# A nanobody against the ribonuclease P protein of Chloroflexus aurantiacus

The surface this nanobody covered on the ribonuclease P protein component of *Chloroflexus aurantiacus* comprised an exposed strand edge, the helix beside it and nearby loops. It was rich in arginine, with hydrophobic side chains between strand and helix. Every structure here was modelled, and every verdict on binding is a prediction drawn from those models, not a measurement.

Target: MRRAYRLRRPEQFRRVRQEGRTFTSPWLILTVAPARRRTLRCGFVVSRRVGGAVQRNRARRRVREAVRLLLPRLTAGYDMVFTIRTPEVIDAPFTQLQDDITALLRQACLLPAPTNETVSPVSDTPLPQHERGSQ

Starting nanobody: QVQLAETGGGLVQPGGARTLSCAASESIANFDRHGWYRQAPGKPRELVAEIEDDGTTNYGDSLKGRFTISRDNAANTVNLQMNNLAPEDTALYYCNALRVGDDYFVLYWGQGTQVTVSS

This is the structural model for those sequences.
């Protein structure tokens, strides 16, 4: 049994909902709250409106995989909950799901913008600064 | 409360070798994946190496053949052996550890250790 890996889901989700900031996309709601400085925790919640158990499990797996691929790029020190409220997630092209999640994470300042590798001639493109979570 | 600590950084001559170690405050067997990442000034953080709980490894594209990740269960560390170091390998090196559940995951990061390769 992997007891050391288990988080207490109700308490964890309650804290994020009570203290967190909310960001919305066409398919997802992201709620984010501060956490331990060098830790990222991600939870996934699927509304019953998405469908039955099979459909909800498919939606969760798709969103979880998309977030997992971005995980090493995210700013640490946060707990977050992704809420899936629409069945469109089940059949959306995976690349569109990734783009939607990327946009949410950027709105929340959890995903650094691409670094400018070249200096423009006289008008430099400013590098984005993250006011929260930059470490 | 999981804590990760990197050691082994410092100044290295070009062509040199170095081993980084990532110690964990609990058994490394409790995690689904360990990784080493690095971030050079002005560049995004990039994958160096990952090792899964079954021993499967994955390496960043630019690092082929020079770096090796391994577990040392007796020392409770995940190690990165770096060979033939060059100035472009200068970066802050971070270890991480991933724990996966059915409807959540947790990623832990270390504080980082600096490796500087200069002539």
């Amino acid at each position: 049994m992997r007891r050391a890996y288990r988080l207490r889901r109700p308490e964890q989700f309650r804290r994020v909902r009570q203290e967190g900031r909310t960001f919305t996309s066409p398919w997802l709601i992201l709620t984010v709250a501060p956490a331990r400085r060098r830790t990222l925790r991600c939870g996934f919640v699927v509304s019953r409106r998405v469908g039955g158990a099979v459909q909800r499990n498919r939606a969760r797996r798709r969103v979880r995989e998309a977030v997992r691929l971005l995980l090493p790029r995210l700013t640490a020190g946060y707990d977050m909950v992704f809420t899936i409220r629409t069945p469109e997630v089940i059949d959306a092209p995976f690349t569109q799901l990734q783009d939607d999640i990327t946009a949410l994470l950027r709105q929340a300042c959890l995903l650094p913008a691409p670094t400018n590798e070249t200096v423009s001639p006289v008008s430099d493109t400013p590098l984005p600064q993250h006011e929260r979570g930059s470490q | 409360q999981v804590q990760l600590a990197e050691t082994g950084g410092g100044l290295v001559q070009p062509g040199g070798a170095r081993t980084l170690s990532c110690a964990a405050s609990e058994s490394i067997a409790n995690f689904d994946r360990h990784g080493w990442y690095r971030q050079a000034p002005g560049k995004p953080r990039e994958l160096v190496a990952e090792i899964e709980d079954d021993g499967t490894t994955n390496y960043g594209d630019s690092l082929k053949g020079r770096f090796t990740i391994s577990r040392d269960n007796a020392a409770n560390t995940v190690n990165l052996q770096m060979n033939n170091l060059a100035p472009e390998d200068t970066a802050l090196y971070y270890c991480n550890a991933l724990r996966v559940g059915d409807d959540y995951f947790v990623l832990y990061w270390g504080q980082g250790t600096q490796v500087t390769v200069s002539s």

Numbering is sequential along each chain, without an antibody scheme. Initially, the binder's CDR3 paired with the target backbone at L40, C42 and F44, and framework W109 extended the pairing to target R38. Each round edited the best design so far, the parent sequence.

## Round 1: F105→V

In CDR3, F105 paired its backbone with target C42 and nestled among C42, F44, R64, V67, R68 and L71. With F105→V, predicted affinity fell steeply. No reliable docking emerged, probably because valine was too short to fill this pocket.

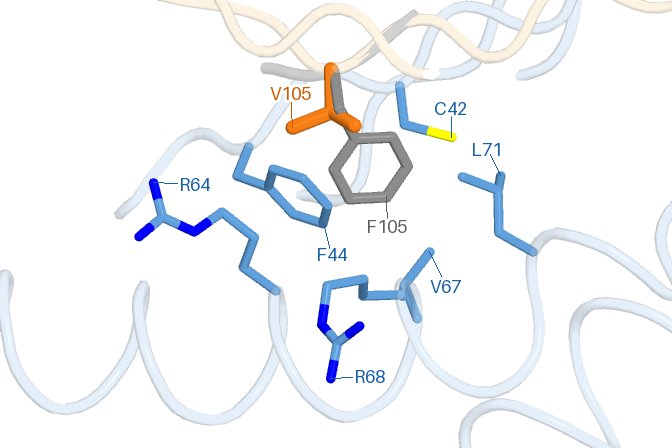
F105→V laid onto the parent's pose near target F44, V67 and L71, with the old side chain gray, the new orange and target residues blue. Each close-up shows one of several predicted models, with close polar atoms joined by dashes; the discussion ignores those that don't recur across predictions.

## Round 2: A29→I

A29, in CDR1, had no lasting target contact. After A29→I, the complex was expected to form about as readily. Isoleucine found no partner either, although the pose shifted and binder Y104 met target F13. The parent sequence stayed.

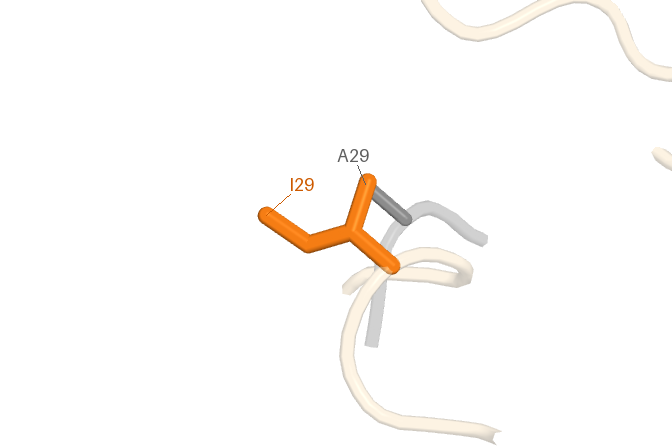
A29→I, with no target residue close enough to draw.

## Round 3: Y108→G

Y108, at the end of CDR3, rested against target T39. Swapping in glycine left a far weaker predicted binder. Its placement was uncertain; glycine presumably both removed that contact and loosened the pairing strand.

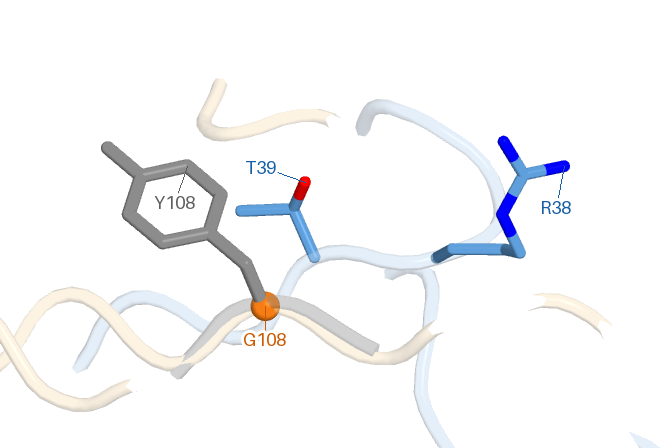
Y108→G laid onto the parent's pose beside target R38 and T39.

## Round 4: L98→E

L98, at the base of CDR3, only grazed target L71. By the model's reckoning, L98→E was much weaker than the parent sequence. No trustworthy pose resulted. Despite the basic surroundings, a carboxylate may have been costly to bury beside that leucine.

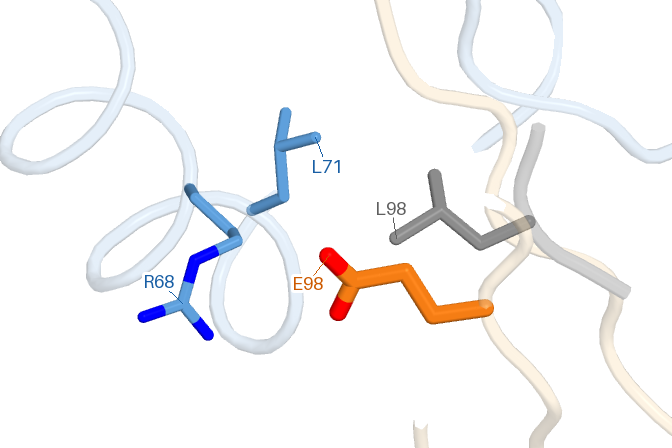
L98→E near target R68 and L71.

## Round 5: R99→G

In CDR3, R99 lay against target Y5. Between R99→G and the parent sequence, the predicted advantage went heavily to the parent. The pose moved and glycine held no contact, suggesting that Y5 needed covering or the loop had become too flexible.

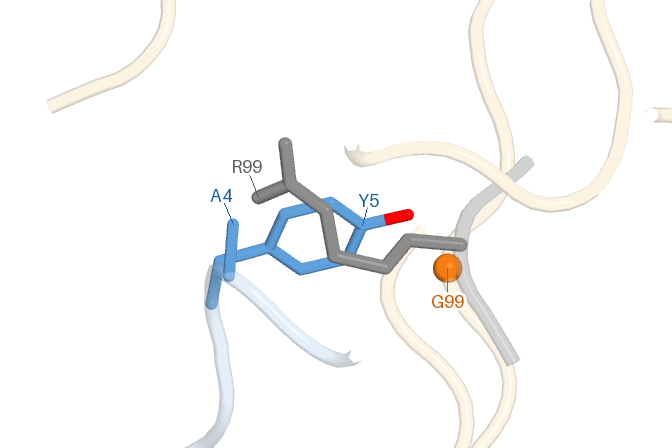
R99→G near target A4 and Y5.

## Round 6: D103→N + Y104→N + L107→R + Y108→W

Along CDR3, D103 paired with target F44, Y104 touched R6, L107 paired with L40 while contacting L71, and Y108 met T39. Together, the edits cut predicted affinity sharply. The model could not settle on a complex. Arginine facing a hydrophobic patch on a basic protein was a plausible culprit, but no edit was isolated.

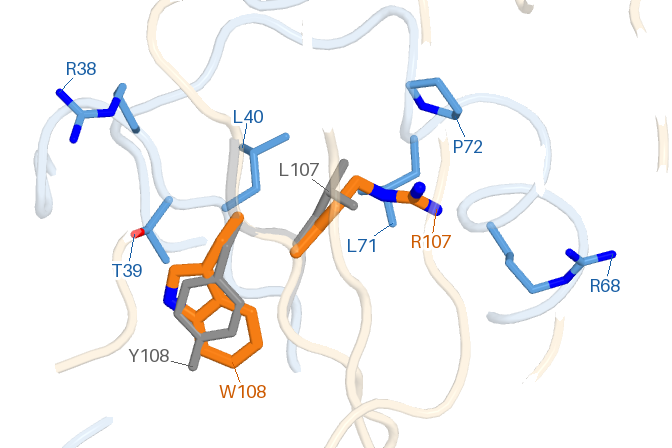
L107→R and Y108→W laid onto the parent's pose near target T39, L40, L71 and P72.

## Round 7: L107→P

L107 hydrogen-bonded to the backbone of target L40 and leaned on L71. With L107→P, the complex was expected to form far less readily. No dependable pose was found. Proline lacks an amide hydrogen, so it probably broke the strand pairing.

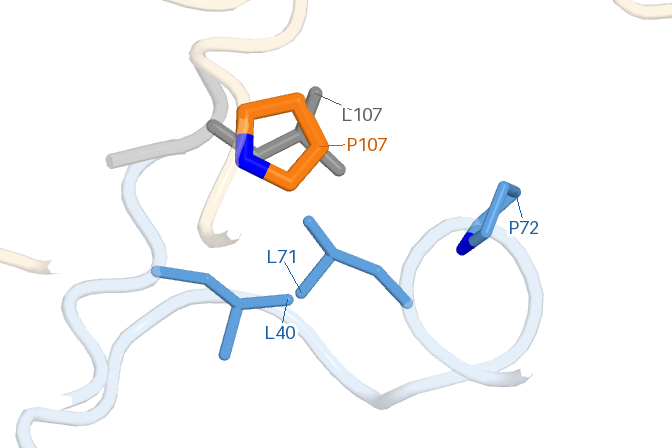
L107→P laid onto the parent's pose near target L40, L71 and P72.

## Round 8: V106→I

V106, midway along the CDR3 strand, contacted target R41. Swapping in isoleucine gave a stronger predicted binder, which became the parent sequence. The partner remained R41. Isoleucine kept the strand-favoring β-branch, and its extra carbon may have covered more of the arginine's aliphatic stem.

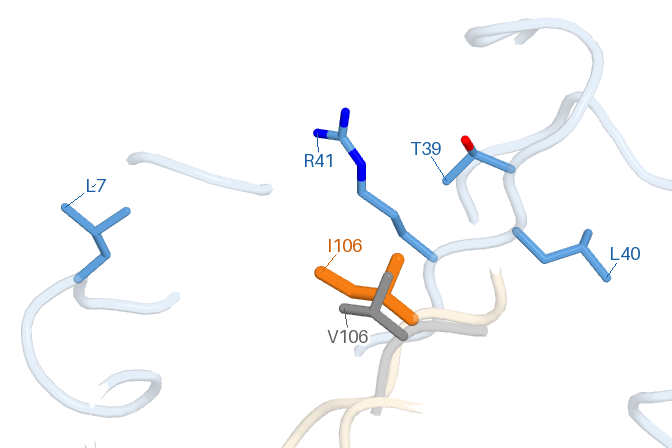
V106→I near target L7, T39, L40 and R41.

## Round 9: F31→P + G101→F + D102→Y + Y108→F

F31, in CDR1, had no steady partner. In CDR3, G101 and D102 made backbone hydrogen bonds to target R64, D102 also formed a salt bridge with R2, and Y108 touched T39. The model judged the variant weaker than the parent sequence.

In a shifted pose, Y102 touched target R6 and hydrogen-bonded to N57 and R60, while the R64 and T39 contacts persisted. Losing the salt bridge may have outweighed those gains, though proline in CDR1 or the other edits could also have been responsible.

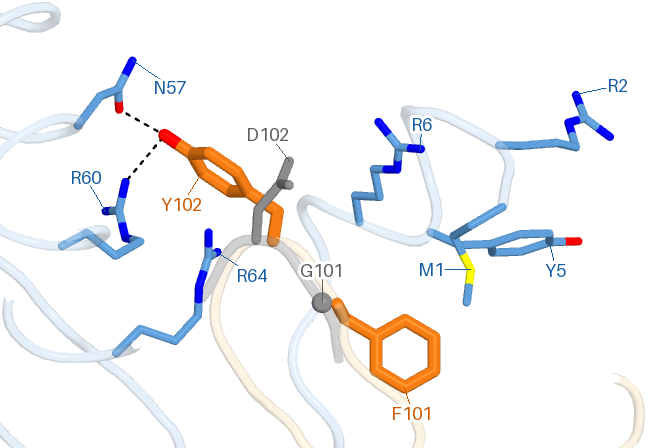
D102→Y and G101→F near target R2, R6, N57, R60 and R64.

## Round 10: L98→I + Y104→D + F105→P + Y108→S

Within CDR3, L98 brushed target R68 and L71, Y104 now lay on Y5, F105 filled the pocket and paired with C42, and Y108 met T39. The predicted comparison strongly favored the parent sequence. The variant had no convincing placement. Proline at 105 would be expected to spoil both pairing and pocket filling, but blame could not be apportioned.

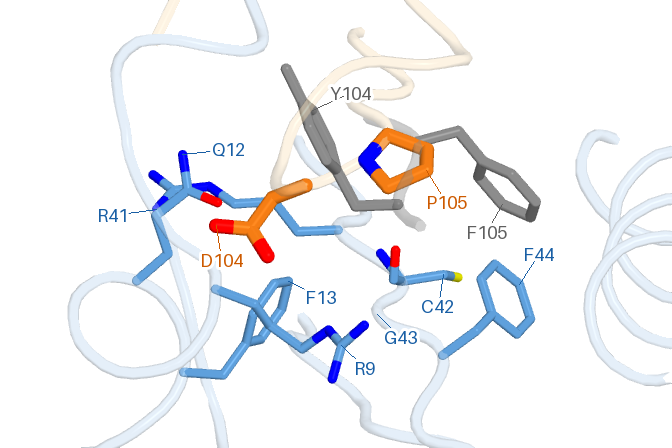
F105→P and Y104→D laid onto the parent's pose near target F13, R41, C42 and F44.

## Round 11: R33→I

R33, in CDR1, sat close to the like charge of target R68. R33→I lowered predicted affinity. The pose shifted, isoleucine scarcely reached R68, and binder Y104 picked up target L7. Removing a repulsion was evidently not enough, and the contacts left the loss unexplained.

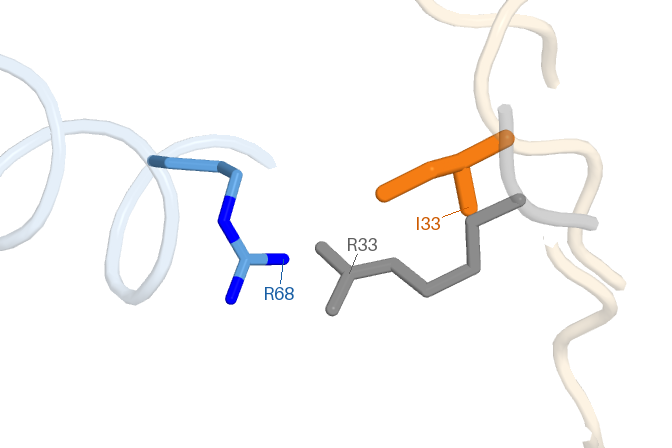
R33→I beside target R68.

## Round 12: N30→T + F31→Y + G101→R + L107→S

In CDR1, N30 touched target R3 and F31 had no regular partner; in CDR3, G101 bonded to R64, and L107 engaged L40 and L71. With these edits, the complex was predicted to form much less readily.

The pose moved and the R3 contact disappeared, although R101 and S107 kept their predecessors' partners and binder V100 reached target R64. Added positive charge and a small polar side chain against L71 were both plausible costs, neither tested alone.

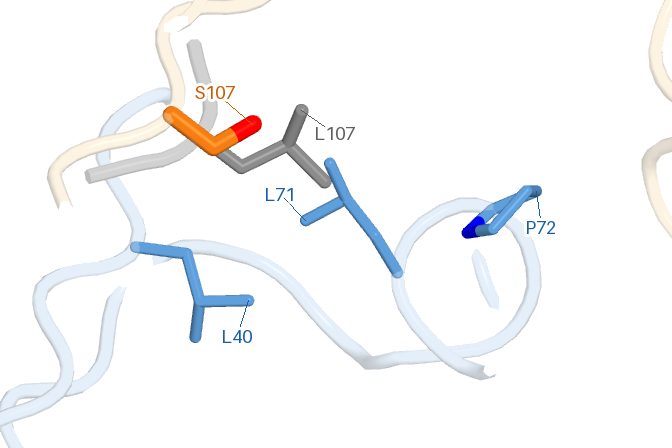
L107→S near target L40, L71 and P72.

## Round 13: L98→I

L98 lightly touched target R68 and L71. Swapping in isoleucine alone left a weaker predicted binder. I98 sat more firmly against L71 and binder Y104 reached target L7, but the pose shifted and framework R45 lost its hydrogen bond to the target's P72 backbone. Leucine's shape, beyond its hydrophobicity, seemed to matter.

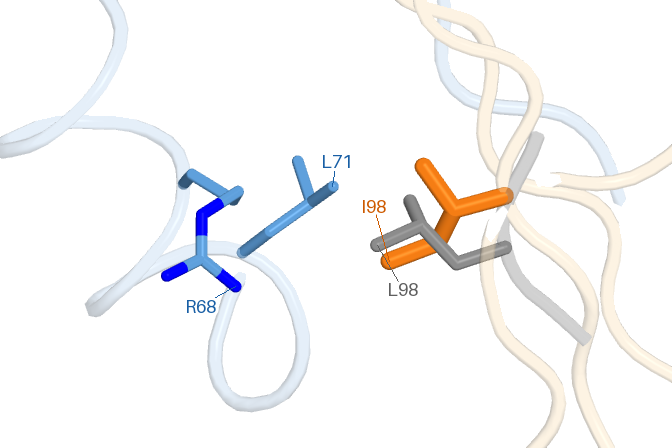
L98→I near target R68 and L71.

## Round 14: I28→G + A29→I + R99→L + V100→E

I28 and A29 in CDR1 and V100 in CDR3 lacked steady contacts, while R99 now lay near the like charge of target R3. By the model's reckoning, this variant bound more strongly, and all four edits entered the parent sequence.

E100 formed salt bridges with target R64 and R68, I29 and L99 met Y5, and G28 skimmed M1. Binder E52 also gained a salt bridge to R68, and the backbone bond of binder D102 moved from R64 to R60. Better charge matching was a likely reason, with L99 still covering Y5 as glycine had not. Only A29→I had been tried alone, making little difference in an earlier background.

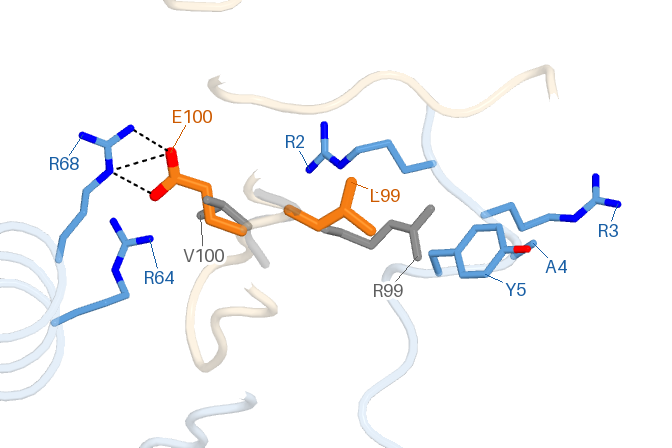
V100→E and R99→L near target R3, Y5, R64 and R68.

## Round 15: E26→T

E26, in CDR1, made glancing contact with target Y5. E26→T and the parent sequence were roughly tied in predicted binding, so the parent stayed. Threonine had no steady partner, and binder Q39 lost contact with target T118 and V119, suggesting that these peripheral contacts contributed little.

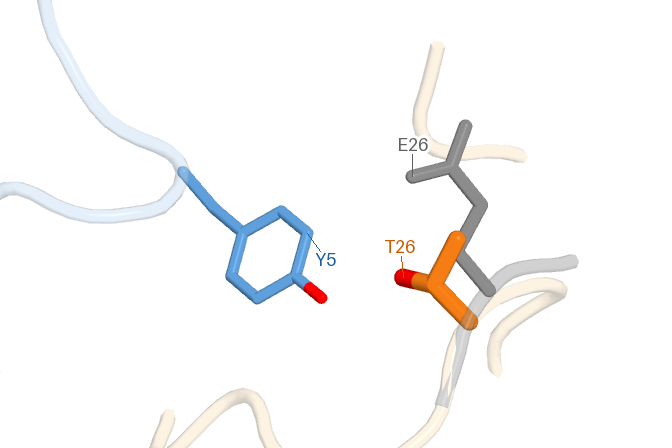
E26→T near target Y5.

## Round 16: F105→W

F105 still occupied the pocket between the target's strand and helix. F105→W brought a large drop in predicted affinity. Tryptophan kept the C42 backbone pairing and most pocket contacts. Binder Y104 traded target R6 for L7, L107 gained side-chain contact with L40, and D102 regained R64. These contacts did not explain the drop, though the larger ring may have crowded the pocket.

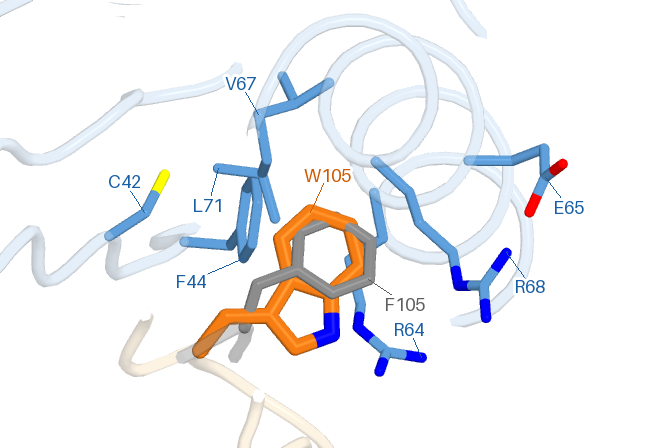
F105→W among target C42, F44, R64, V67, R68 and L71.

## Round 17: F105→L

The parent's F105 paired with target C42 and touched F44, R64, V67, R68 and L71. With F105→L, the complex was expected to form more readily, and this became the parent sequence.

Leucine retained those interactions. Binder L107 gained side-chain contact with target L40, D102 returned from R60 to R64, and E100 came near the like charge of target E65. Since tryptophan had produced similar gains, fit was the likelier explanation: leucine reaches farther than valine but is less bulky than either aromatic.

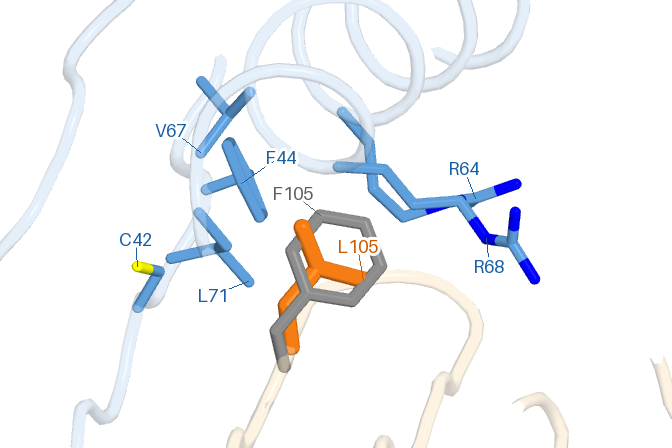
F105→L among target C42, F44, R64, V67, R68 and L71.

## Round 18: E26→D

By now, E26 in CDR1 had no persistent target contact. Swapping in aspartate left an about equally good predicted binder, and the edit was not kept. D26 formed a salt bridge with target R3, which was perhaps too exposed to water to add much.

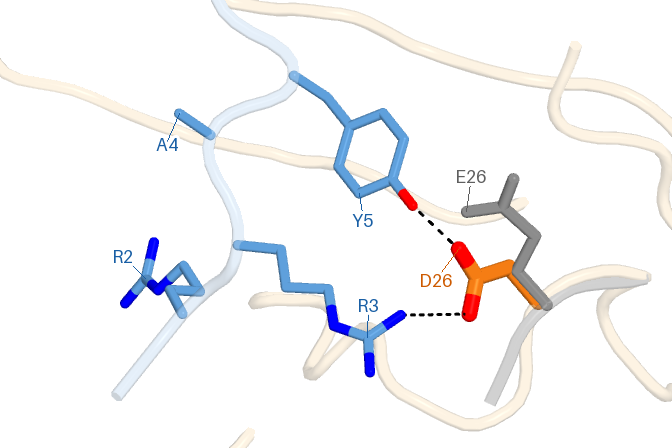
E26→D near target R2, R3, A4 and Y5.

## What this target wants from a binder

The best design came from round 17 and carried I28→G + A29→I + R99→L + V100→E + F105→L + V106→I. It had a confidently modelled interface and was predicted to bind far better than the starting nanobody.

Final nanobody: QVQLAETGGGLVQPGGARTLSCAASESGINFDRHGWYRQAPGKPRELVAEIEDDGTTNYGDSLKGRFTISRDNAANTVNLQMNNLAPEDTALYYCNALLEGDDYLILYWGQGTQVTVSS

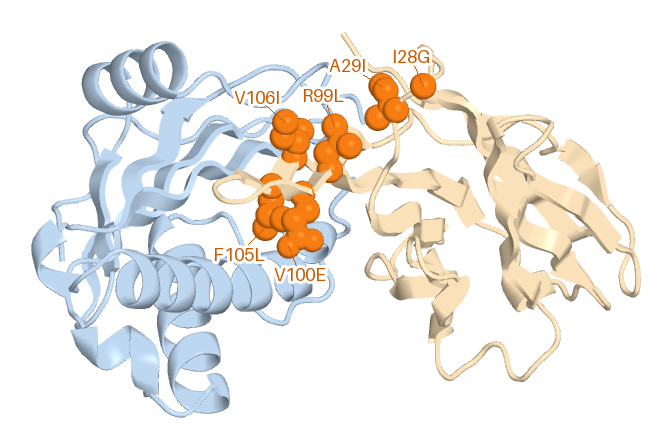
The whole final complex, with the target pale blue, the binder pale orange and side chains differing from the start as orange spheres.

The predictions favored an unbroken binder strand, with positions 103, 105, 107 and 109 pairing with target F44, C42, L40 and R38. Along it, they preferred leucine at 105 for the pocket, isoleucine at 106 against target R41, leucine at 107 against L71 and tyrosine at 108 over T39. Nearby, they favored keeping binder L98 and R33. Acidic side chains facing target R64 and R68, as binder E100 did, also appeared suitable, though that evidence came from a combined change.

They disfavored proline in the pairing strand, glycine at binder 99 or 108, glutamate or isoleucine at 98, and a side chain at 105 as small as valine or as large as tryptophan. Charge matching alone was no guarantee: a new salt bridge at the rim left predicted binding essentially unchanged.